How does a binder grip a helical surface where charged glutamates and an arginine sit among alanines, serines and a leucine? Covering nonpolar atoms is generally favorable, but taking water away from a charge is costly. That is the problem a ferredoxin from Alphaproteobacteria poses for this nanobody (VHH).

Target sequence: MQHISPDMKSCIEACLACYSECLSTATGHCLQLGGKHVEPAHFKLMMACVEICRTSAHFMLIGTEHHKHTCRECAEICRQCAADCERIGDMESCVEACRRCAESCEQMAA

Starting nanobody: QVQLVESGGGLVQPGGSLRLSCAASGFKLKFYAMNWVRQPPGKGLEWVSDISFLFGTTTYVDSVEGRFTIIRDNDKKMVYLQMTSLKTEDTAVYYCAKDAITPIRGVYDHEGQGTQVTVSS

Computed backbone of the complex, before any changes:
Amino acid sequence: MQHISPDMKSCIEACLACYSECLSTATGHCLQLGGKHVEPAHFKLMMACVEICRTSAHFMLIGTEHHKHTCRECAEICRQCAADCERIGDMESCVEACRRCAESCEQMAA
Amino acid sequence: QVQLVESGGGLVQPGGSLRLSCAASGFKLKFYAMNWVRQPPGKGLEWVSDISFLFGTTTYVDSVEGRFTIIRDNDKKMVYLQMTSLKTEDTAVYYCAKDAITPIRGVYDHEGQGTQVTVSS
Repeated sequence: MQHISPDMKSCIEACLACYSECLSTATGHCLQLGGKHVEPAHFKLMMACVEICRTSAHFMLIGTEHHKHTCRECAEICRQCAADCERIGDMESCVEACRRCAESCEQMAA
Repeated sequence: QVQLVESGGGLVQPGGSLRLSCAASGFKLKFYAMNWVRQPPGKGLEWVSDISFLFGTTTYVDSVEGRFTIIRDNDKKMVYLQMTSLKTEDTAVYYCAKDAITPIRGVYDHEGQGTQVTVSS
């Protein structure tokens, strides 16, 4: 990533970390626990978060100016996902990853 | 609550080595870039080194390149600064710093108390 600015590198890392954390938590931890952890609204929100995070990282890595639009949406979805994960509980790593990512994407989209 | 506690400083002769430690608590270290900054006597803060959190990419100020190594251990919640070939101009209070989520150099969140490094004959 030598051709990518420090701010963008950090945002890429935040998005990929959030992507990894949310996907593994949803398909592992949440599926094992069941109940409120597999509520349709919660699970769909985690999948949306996963998709927008990896898409935002993809756009930043290829250098397209479209990343600002995906990062704006990523920040919003990650904030909602963090709040939802915190409400349900037992997903502290997802909450922190989503909050870190939302803040970084907010700055990138400005 | 976020806490950063530095240790490992001391008095060392020019050419010597030291390893600084930073114990981190109150946040998940694996999601943040971490920095070392220093304050030489009578001067302001100088950025020394950082390490990214996902890929572990390291960068250094030119004056320490090749002599200092930043290391993170997320499982032990520790960040280290391995210093070798120390010079008198490395004398400073060294601080560990958590990035404020935006990795702008010189803007840092939650600095600890610091650890004194003195390089003197």

All structures and binding outcomes here come from computation, and none from experiment. Residues are numbered sequentially along each chain, not by an antibody scheme. Each mutant is made from, and compared with, the incumbent: the best binder so far.

## Mutant 1: F27H, K28Y, F31V

Problem: In the binder's first loop, F27 grazes target E96, K28 lies against target E92, S93 and E96, and F31 covers target A17, E21, S93, E96 and A97. What do F27H, K28Y and F31V do together?

Solution: The modelled interface deteriorates, and no reliable pose emerges. Valine may be too small for F31's patch, but any of the three could be responsible.

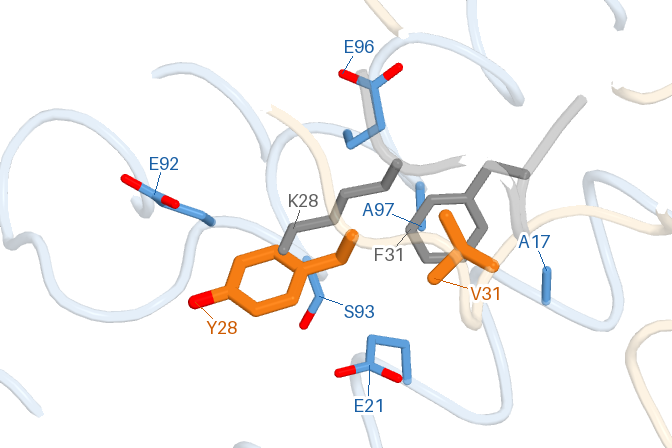
F31V and K28Y near target A17, E21, S93 and E96, with old side chains gray, new ones orange and target residues blue. Dashes in these pictures mark polar contacts in a single prediction; only those that persist from model to model count as bonds in the text.

## Mutant 2: F55Y

Problem: F55, in the binder's second loop, rests on target M1, E13 and L16. How does F55Y, which adds a hydroxyl, fare?

Solution: It makes the modelled interface deteriorate, leaving the pose uncertain. The hydroxyl may be costly to bury beside methionine and leucine.

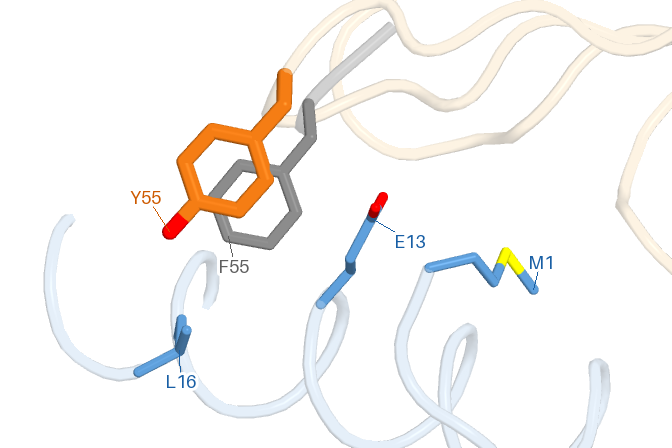
F55Y beside target M1, E13 and L16.

## Mutant 3: I101L

Problem: I101, in the binder's third loop, touches target R100 and E103, with a backbone hydrogen bond to R100. Does moving a methyl branch, as I101L does, matter?

Solution: Yes, the modelled interface deteriorates. No dependable pose shows why, though branching near the backbone may help shape this loop.

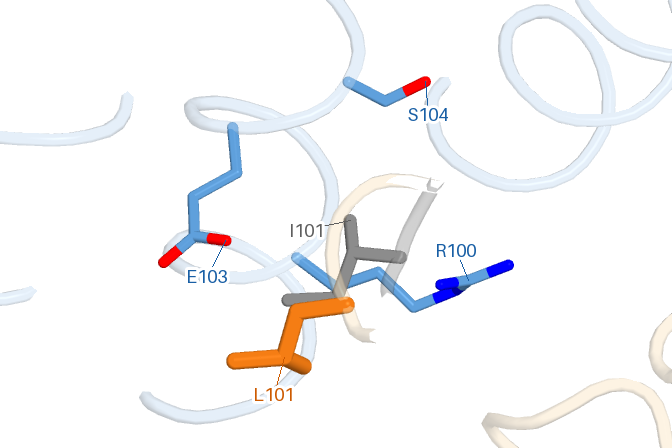
I101L with target R100, E103 and S104.

## Mutant 4: F27Y, F31V, T102V

Problem: Binder F27 brushes target E96, and binder T102 skims target D7 and Q107, while binder F31 spans two helices. What follows from F27Y, F31V and T102V?

Solution: The modelled interface deteriorates, with no clear placement. F31V recurs from mutant 1, making it a suspect, but is again not isolated.

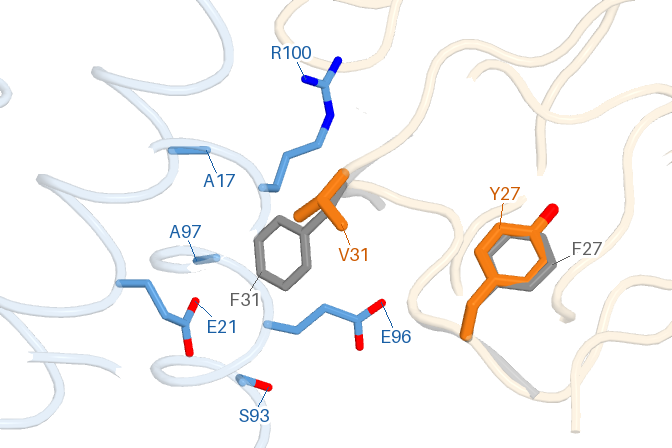
F31V and F27Y laid onto the earlier pose, near target A17, E21, E96 and R100.

## Mutant 5: F31Y, F55N

Problem: Binder F31 covers target A17 and A97, and binder F55 meets target M1 and L16. How do the more polar F31Y and F55N compare?

Solution: Together they cause the modelled interface to deteriorate. The new contacts are unresolved, but polar groups plausibly suit these nonpolar neighbors less well.

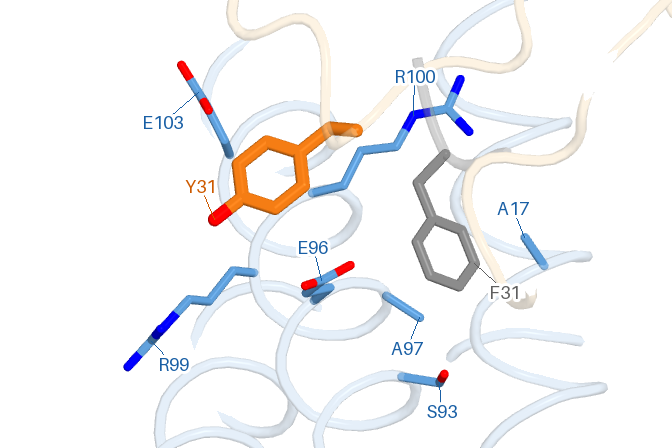
F31Y among target A17, S93, E96, A97 and R100.

## Mutant 6: F31Y, F55I, P103K

Problem: F31Y and F55I alter the same two packing residues, and P103K replaces a binder proline touching target S10. What is the result?

Solution: Again the modelled interface deteriorates, without a trustworthy pose. Keeping position 55 nonpolar is not enough here; the hydroxyl, lost ring or new charge could each contribute.

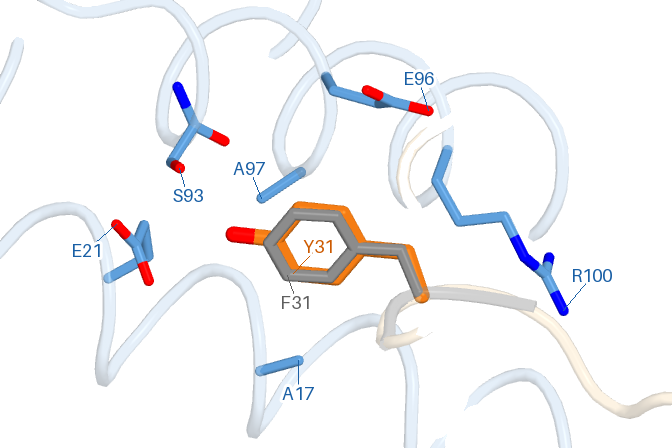
F31Y laid onto the earlier pose, beside target A17, E21, E96 and A97.

## Mutant 7: L54I

Problem: Binder L54 sits against target E13 and L16 and makes a backbone hydrogen bond to E13. What does L54I change?

Solution: The modelled interface holds about level, and the incumbent stays. I54 keeps those contacts and adds target A17, while binder K28 loses target E92. Gain and loss may cancel.

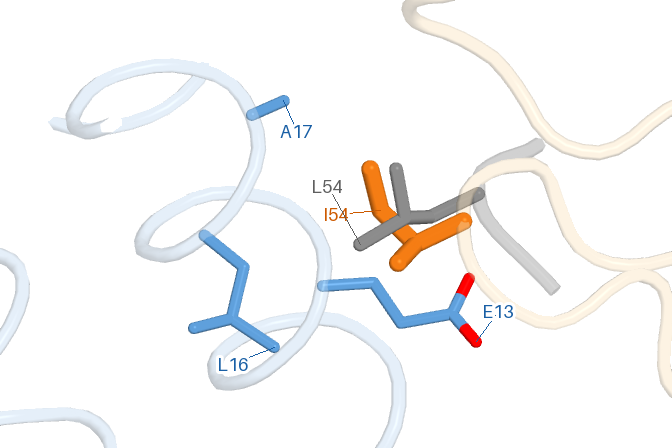
L54I with target E13, L16 and A17.

## Mutant 8: S52D

Problem: Binder S52 hydrogen-bonds to target E13. How does the site respond to S52D?

Solution: The modelled interface deteriorates, and the pose is uncertain. Aspartate probably replaces a hydrogen-bond donor with a charge that repels the glutamate.

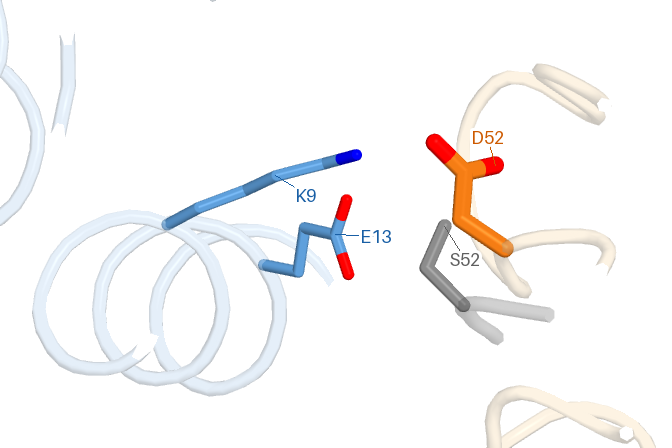
S52D near target K9 and E13.

## Mutant 9: K30R

Problem: Binder K30 forms a salt bridge with target E21. What happens with K30R, another positive side chain?

Solution: Despite the conserved charge, the modelled interface deteriorates. Arginine's broad, flat tip may fit less well, but there is no reliable pose to confirm it.

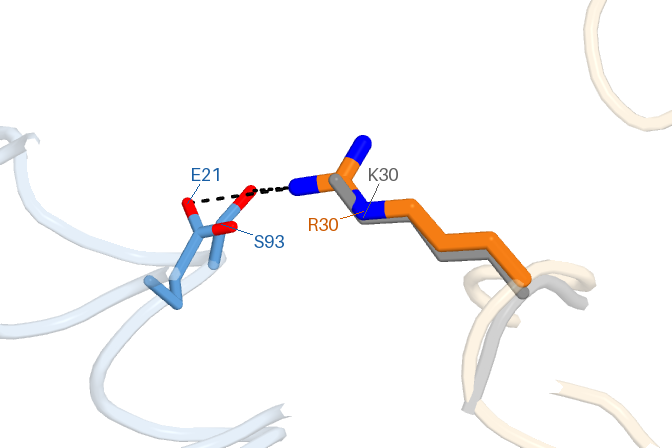
K30R near target E21 and S93.

## Mutant 10: K28S, F31L, L54T

Problem: Binder K28 and F31 both touch target S93 and E96, while binder L54 meets target E13 and L16. What comes of K28S, F31L and L54T?

Solution: The modelled interface deteriorates, with no settled placement. All three side chains shrink, so lost packing is a reasonable guess.

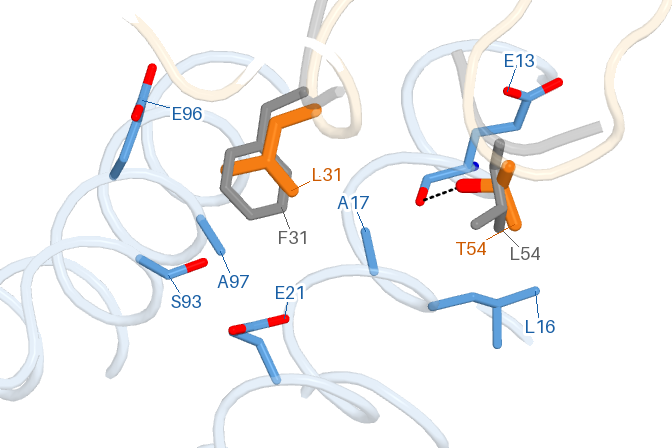
F31L and L54T with target E13, L16, A17, S93 and E96.

## Mutant 11: Y32H, L54H, T102R

Problem: Binder Y32 hydrogen-bonds to target E96 and leans on it and R100. Binder L54 contacts target E13 and L16, and binder T102 is peripheral. How do Y32H, L54H and T102R fare?

Solution: This combination makes the modelled interface deteriorate. Its contacts are unknown, though histidine may fall short of tyrosine's hydrogen-bond partner.

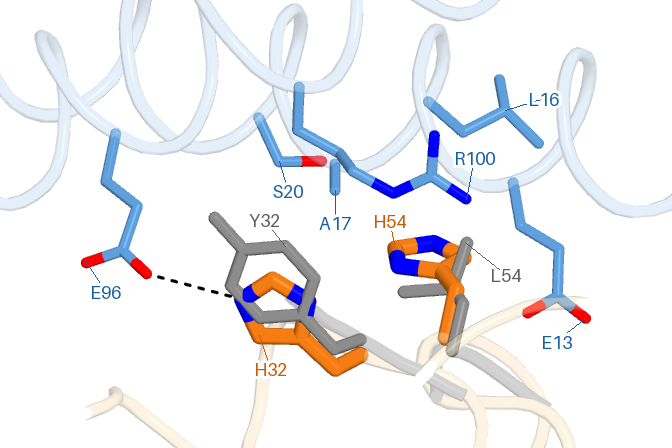
L54H and Y32H with target E13, L16, E96 and R100.

## Mutant 12: F27H, L54H

Problem: Binder F27 scarcely reaches target E96, whereas binder L54 rests on target E13 and L16. What if both become histidine, through F27H and L54H?

Solution: The modelled interface deteriorates, and no convincing pose appears. Polar rings may disturb packing, either against the target or within the binder.

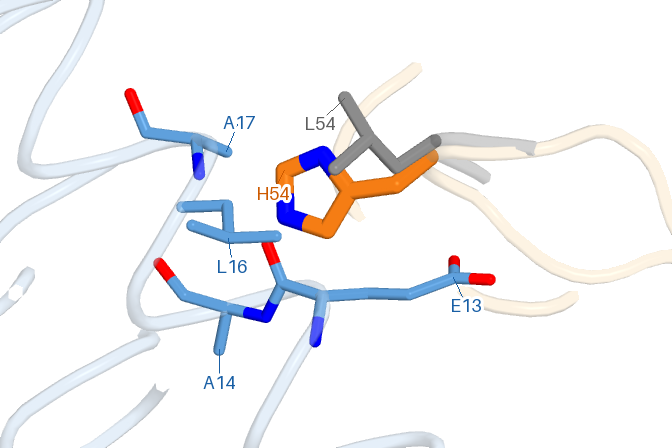
L54H laid onto the earlier pose, near target E13, A14, L16 and A17.

## Mutant 13: K28F

Problem: Binder K28 lies along target E92, S93 and E96, with a backbone hydrogen bond to E96. What does trading its charge for a ring, K28F, do?

Solution: The modelled interface improves greatly, and this mutant becomes the incumbent. F28 has the same partners and backbone bond, so the contacts alone do not explain the gain. Lysine makes no salt bridge here, and a rigid ring may cover the glutamates' carbon stems better.

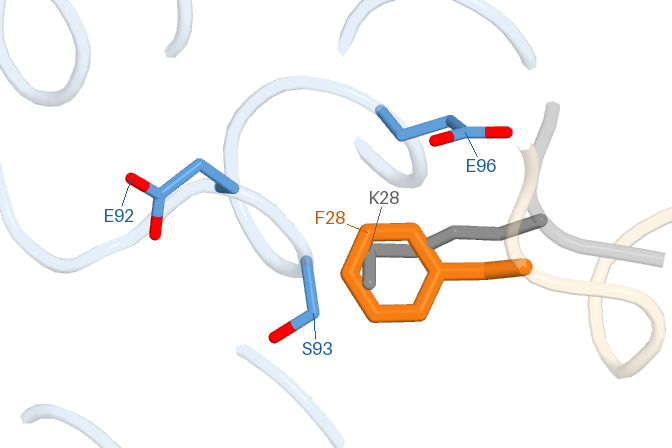
K28F against target E92, S93 and E96.

## Mutant 14: T102I

Problem: In the new incumbent, binder T102 touches and hydrogen-bonds to target Q107. What is the effect of T102I?

Solution: The modelled interface deteriorates. I102 has no lasting target contact, plausibly because it lacks threonine's hydroxyl.

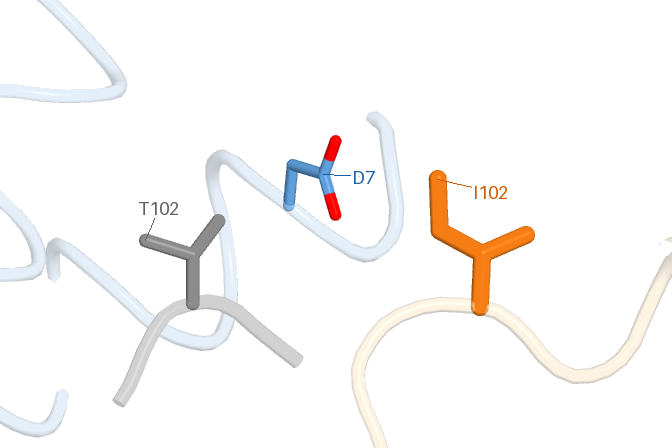
T102I near target D7, with the old binder laid onto the new pose.

## Mutant 15: F53R, L54D

Problem: Binder F53 touches target E13, A14 and R100, and binder L54 touches target E13 and L16. Both make backbone hydrogen bonds to E13. How do F53R and L54D compare?

Solution: The modelled interface deteriorates sharply, leaving no credible pose. Aspartate may repel target E13 and arginine may repel target R100, but their effects cannot be separated.

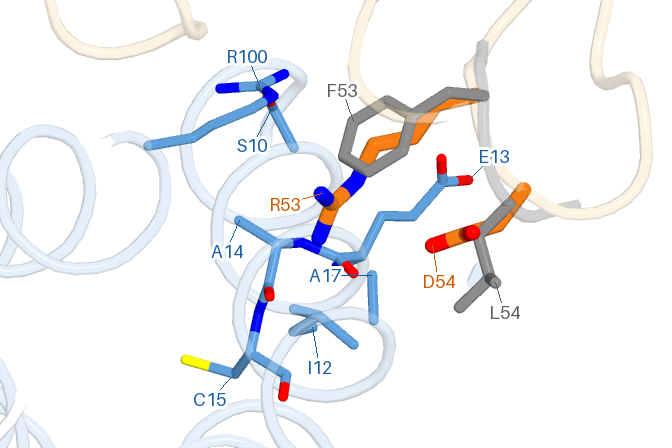
F53R and L54D laid onto the earlier pose, near target E13, A14, A17 and R100.

## Mutant 16: L54V, I101P

Problem: Binder L54 still meets target E13 and L16, while binder I101 now touches only target E103. What do L54V and I101P bring?

Solution: The modelled interface improves, and both are carried forward. V54 keeps its packing and backbone bond with E13 and trades L16 for target A17; P101 has no persistent contact. Valine may fit more snugly, or proline may restrain the third loop.

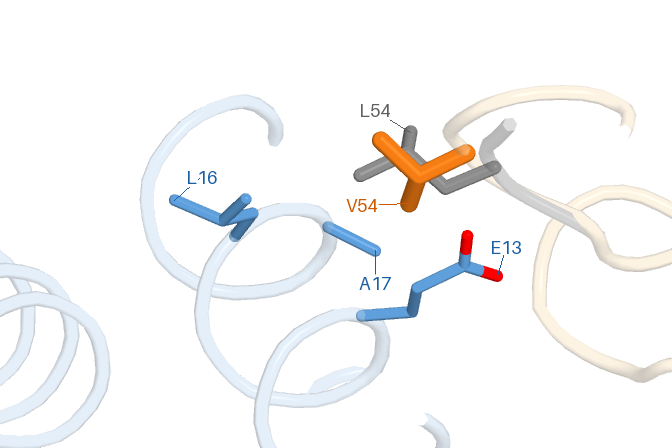
L54V with target E13, L16 and A17.

## Mutant 17: G56L, T102S, P103G

Problem: In this incumbent, binder G56, T102 and P103 have no consistent contact with the target. Do G56L, T102S and P103G make a difference?

Solution: The modelled interface improves greatly, and all three join the incumbent. S102 makes a backbone hydrogen bond to target S104, G103 brushes target D7, S10, R100 and S104, and L56 finds no steady partner. Binder P101 gains a backbone bond to target R100, and binder I104 reaches target Q107. Smaller residues may let the third loop settle closer, though no single substitution can be credited.

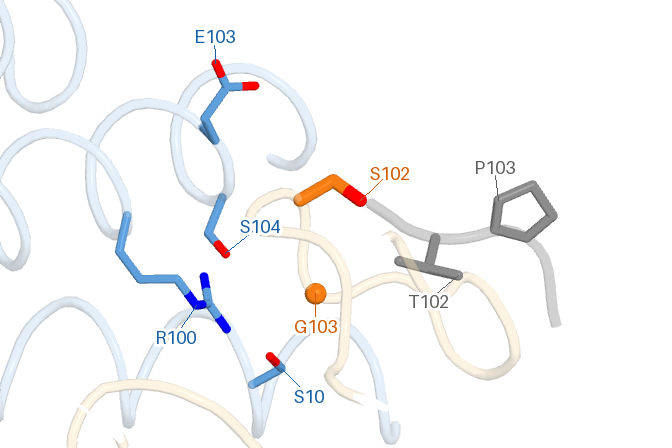
P103G and T102S near target S10, R100, E103 and S104, with the old binder laid onto the new pose.

## Mutant 18: V54G

Problem: Binder V54 nestles against target E13 and A17, with a backbone hydrogen bond to E13. What happens when V54G removes its side chain?

Solution: The modelled interface deteriorates, so valine stays. G54 retains only the backbone bond. Binder F53 gains target R100 but loses target A17 and its own backbone bond to E13, and binder P101 loses a backbone bond to target S104. Valine seems to help seat the wider interface.

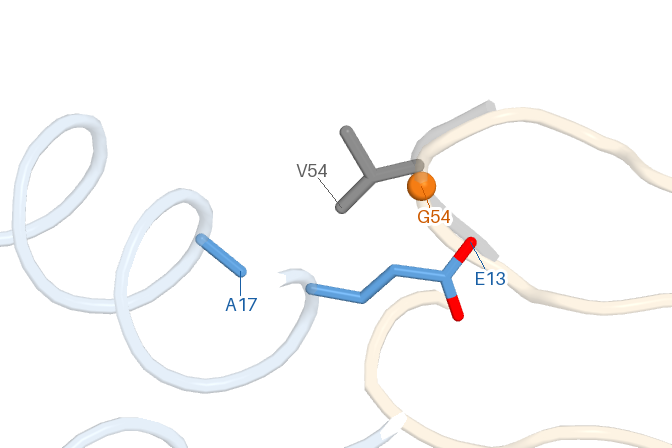
V54G beside target E13 and A17.

## What this target wants

The best design is mutant 17, carrying K28F, L54V, G56L, I101P, T102S and P103G. Its interface is confidently predicted and far better in the model than the starting one.

Final nanobody: QVQLVESGGGLVQPGGSLRLSCAASGFFLKFYAMNWVRQPPGKGLEWVSDISFVFLTTTYVDSVEGRFTIIRDNDKKMVYLQMTSLKTEDTAVYYCAKDAPSGIRGVYDHEGQGTQVTVSS

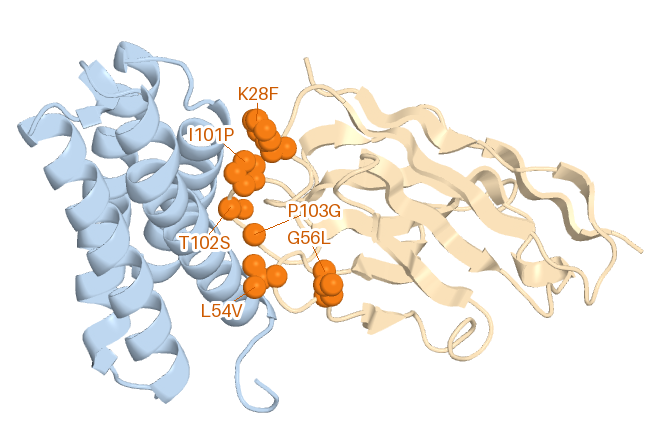
The whole final complex, with the target pale blue, the binder pale orange and side chains that differ from the start as orange spheres.

In the binder's first loop, the predictions favor aromatic rings at 28, 31 and 32, gathered around target E96, and a lysine at 30 to pair with target E21. Phenylalanine at 28 gives the clearest single gain, suggesting that an acidic patch can suit a ring better than an opposite charge.

In the second loop, they favor a serine at 52 to hydrogen-bond with target E13, and phenylalanines at 53 and 55 flanking a branched nonpolar residue at 54. In the third, they favor proline, serine and glycine together at 101 to 103, with backbone bonds to target R100 and S104. Binder I104 and R105 extend the contact to target Q107, P6 and D7.

The predictions argue against aspartate at 52, glycine at 54 and isoleucine at 102. Shrinking F31 or placing polar residues at 53 to 55 also looks unfavorable, though that evidence comes mostly from combined substitutions. Even conservative swaps deserve checking: K30R, F55Y and I101L each make the modelled interface deteriorate.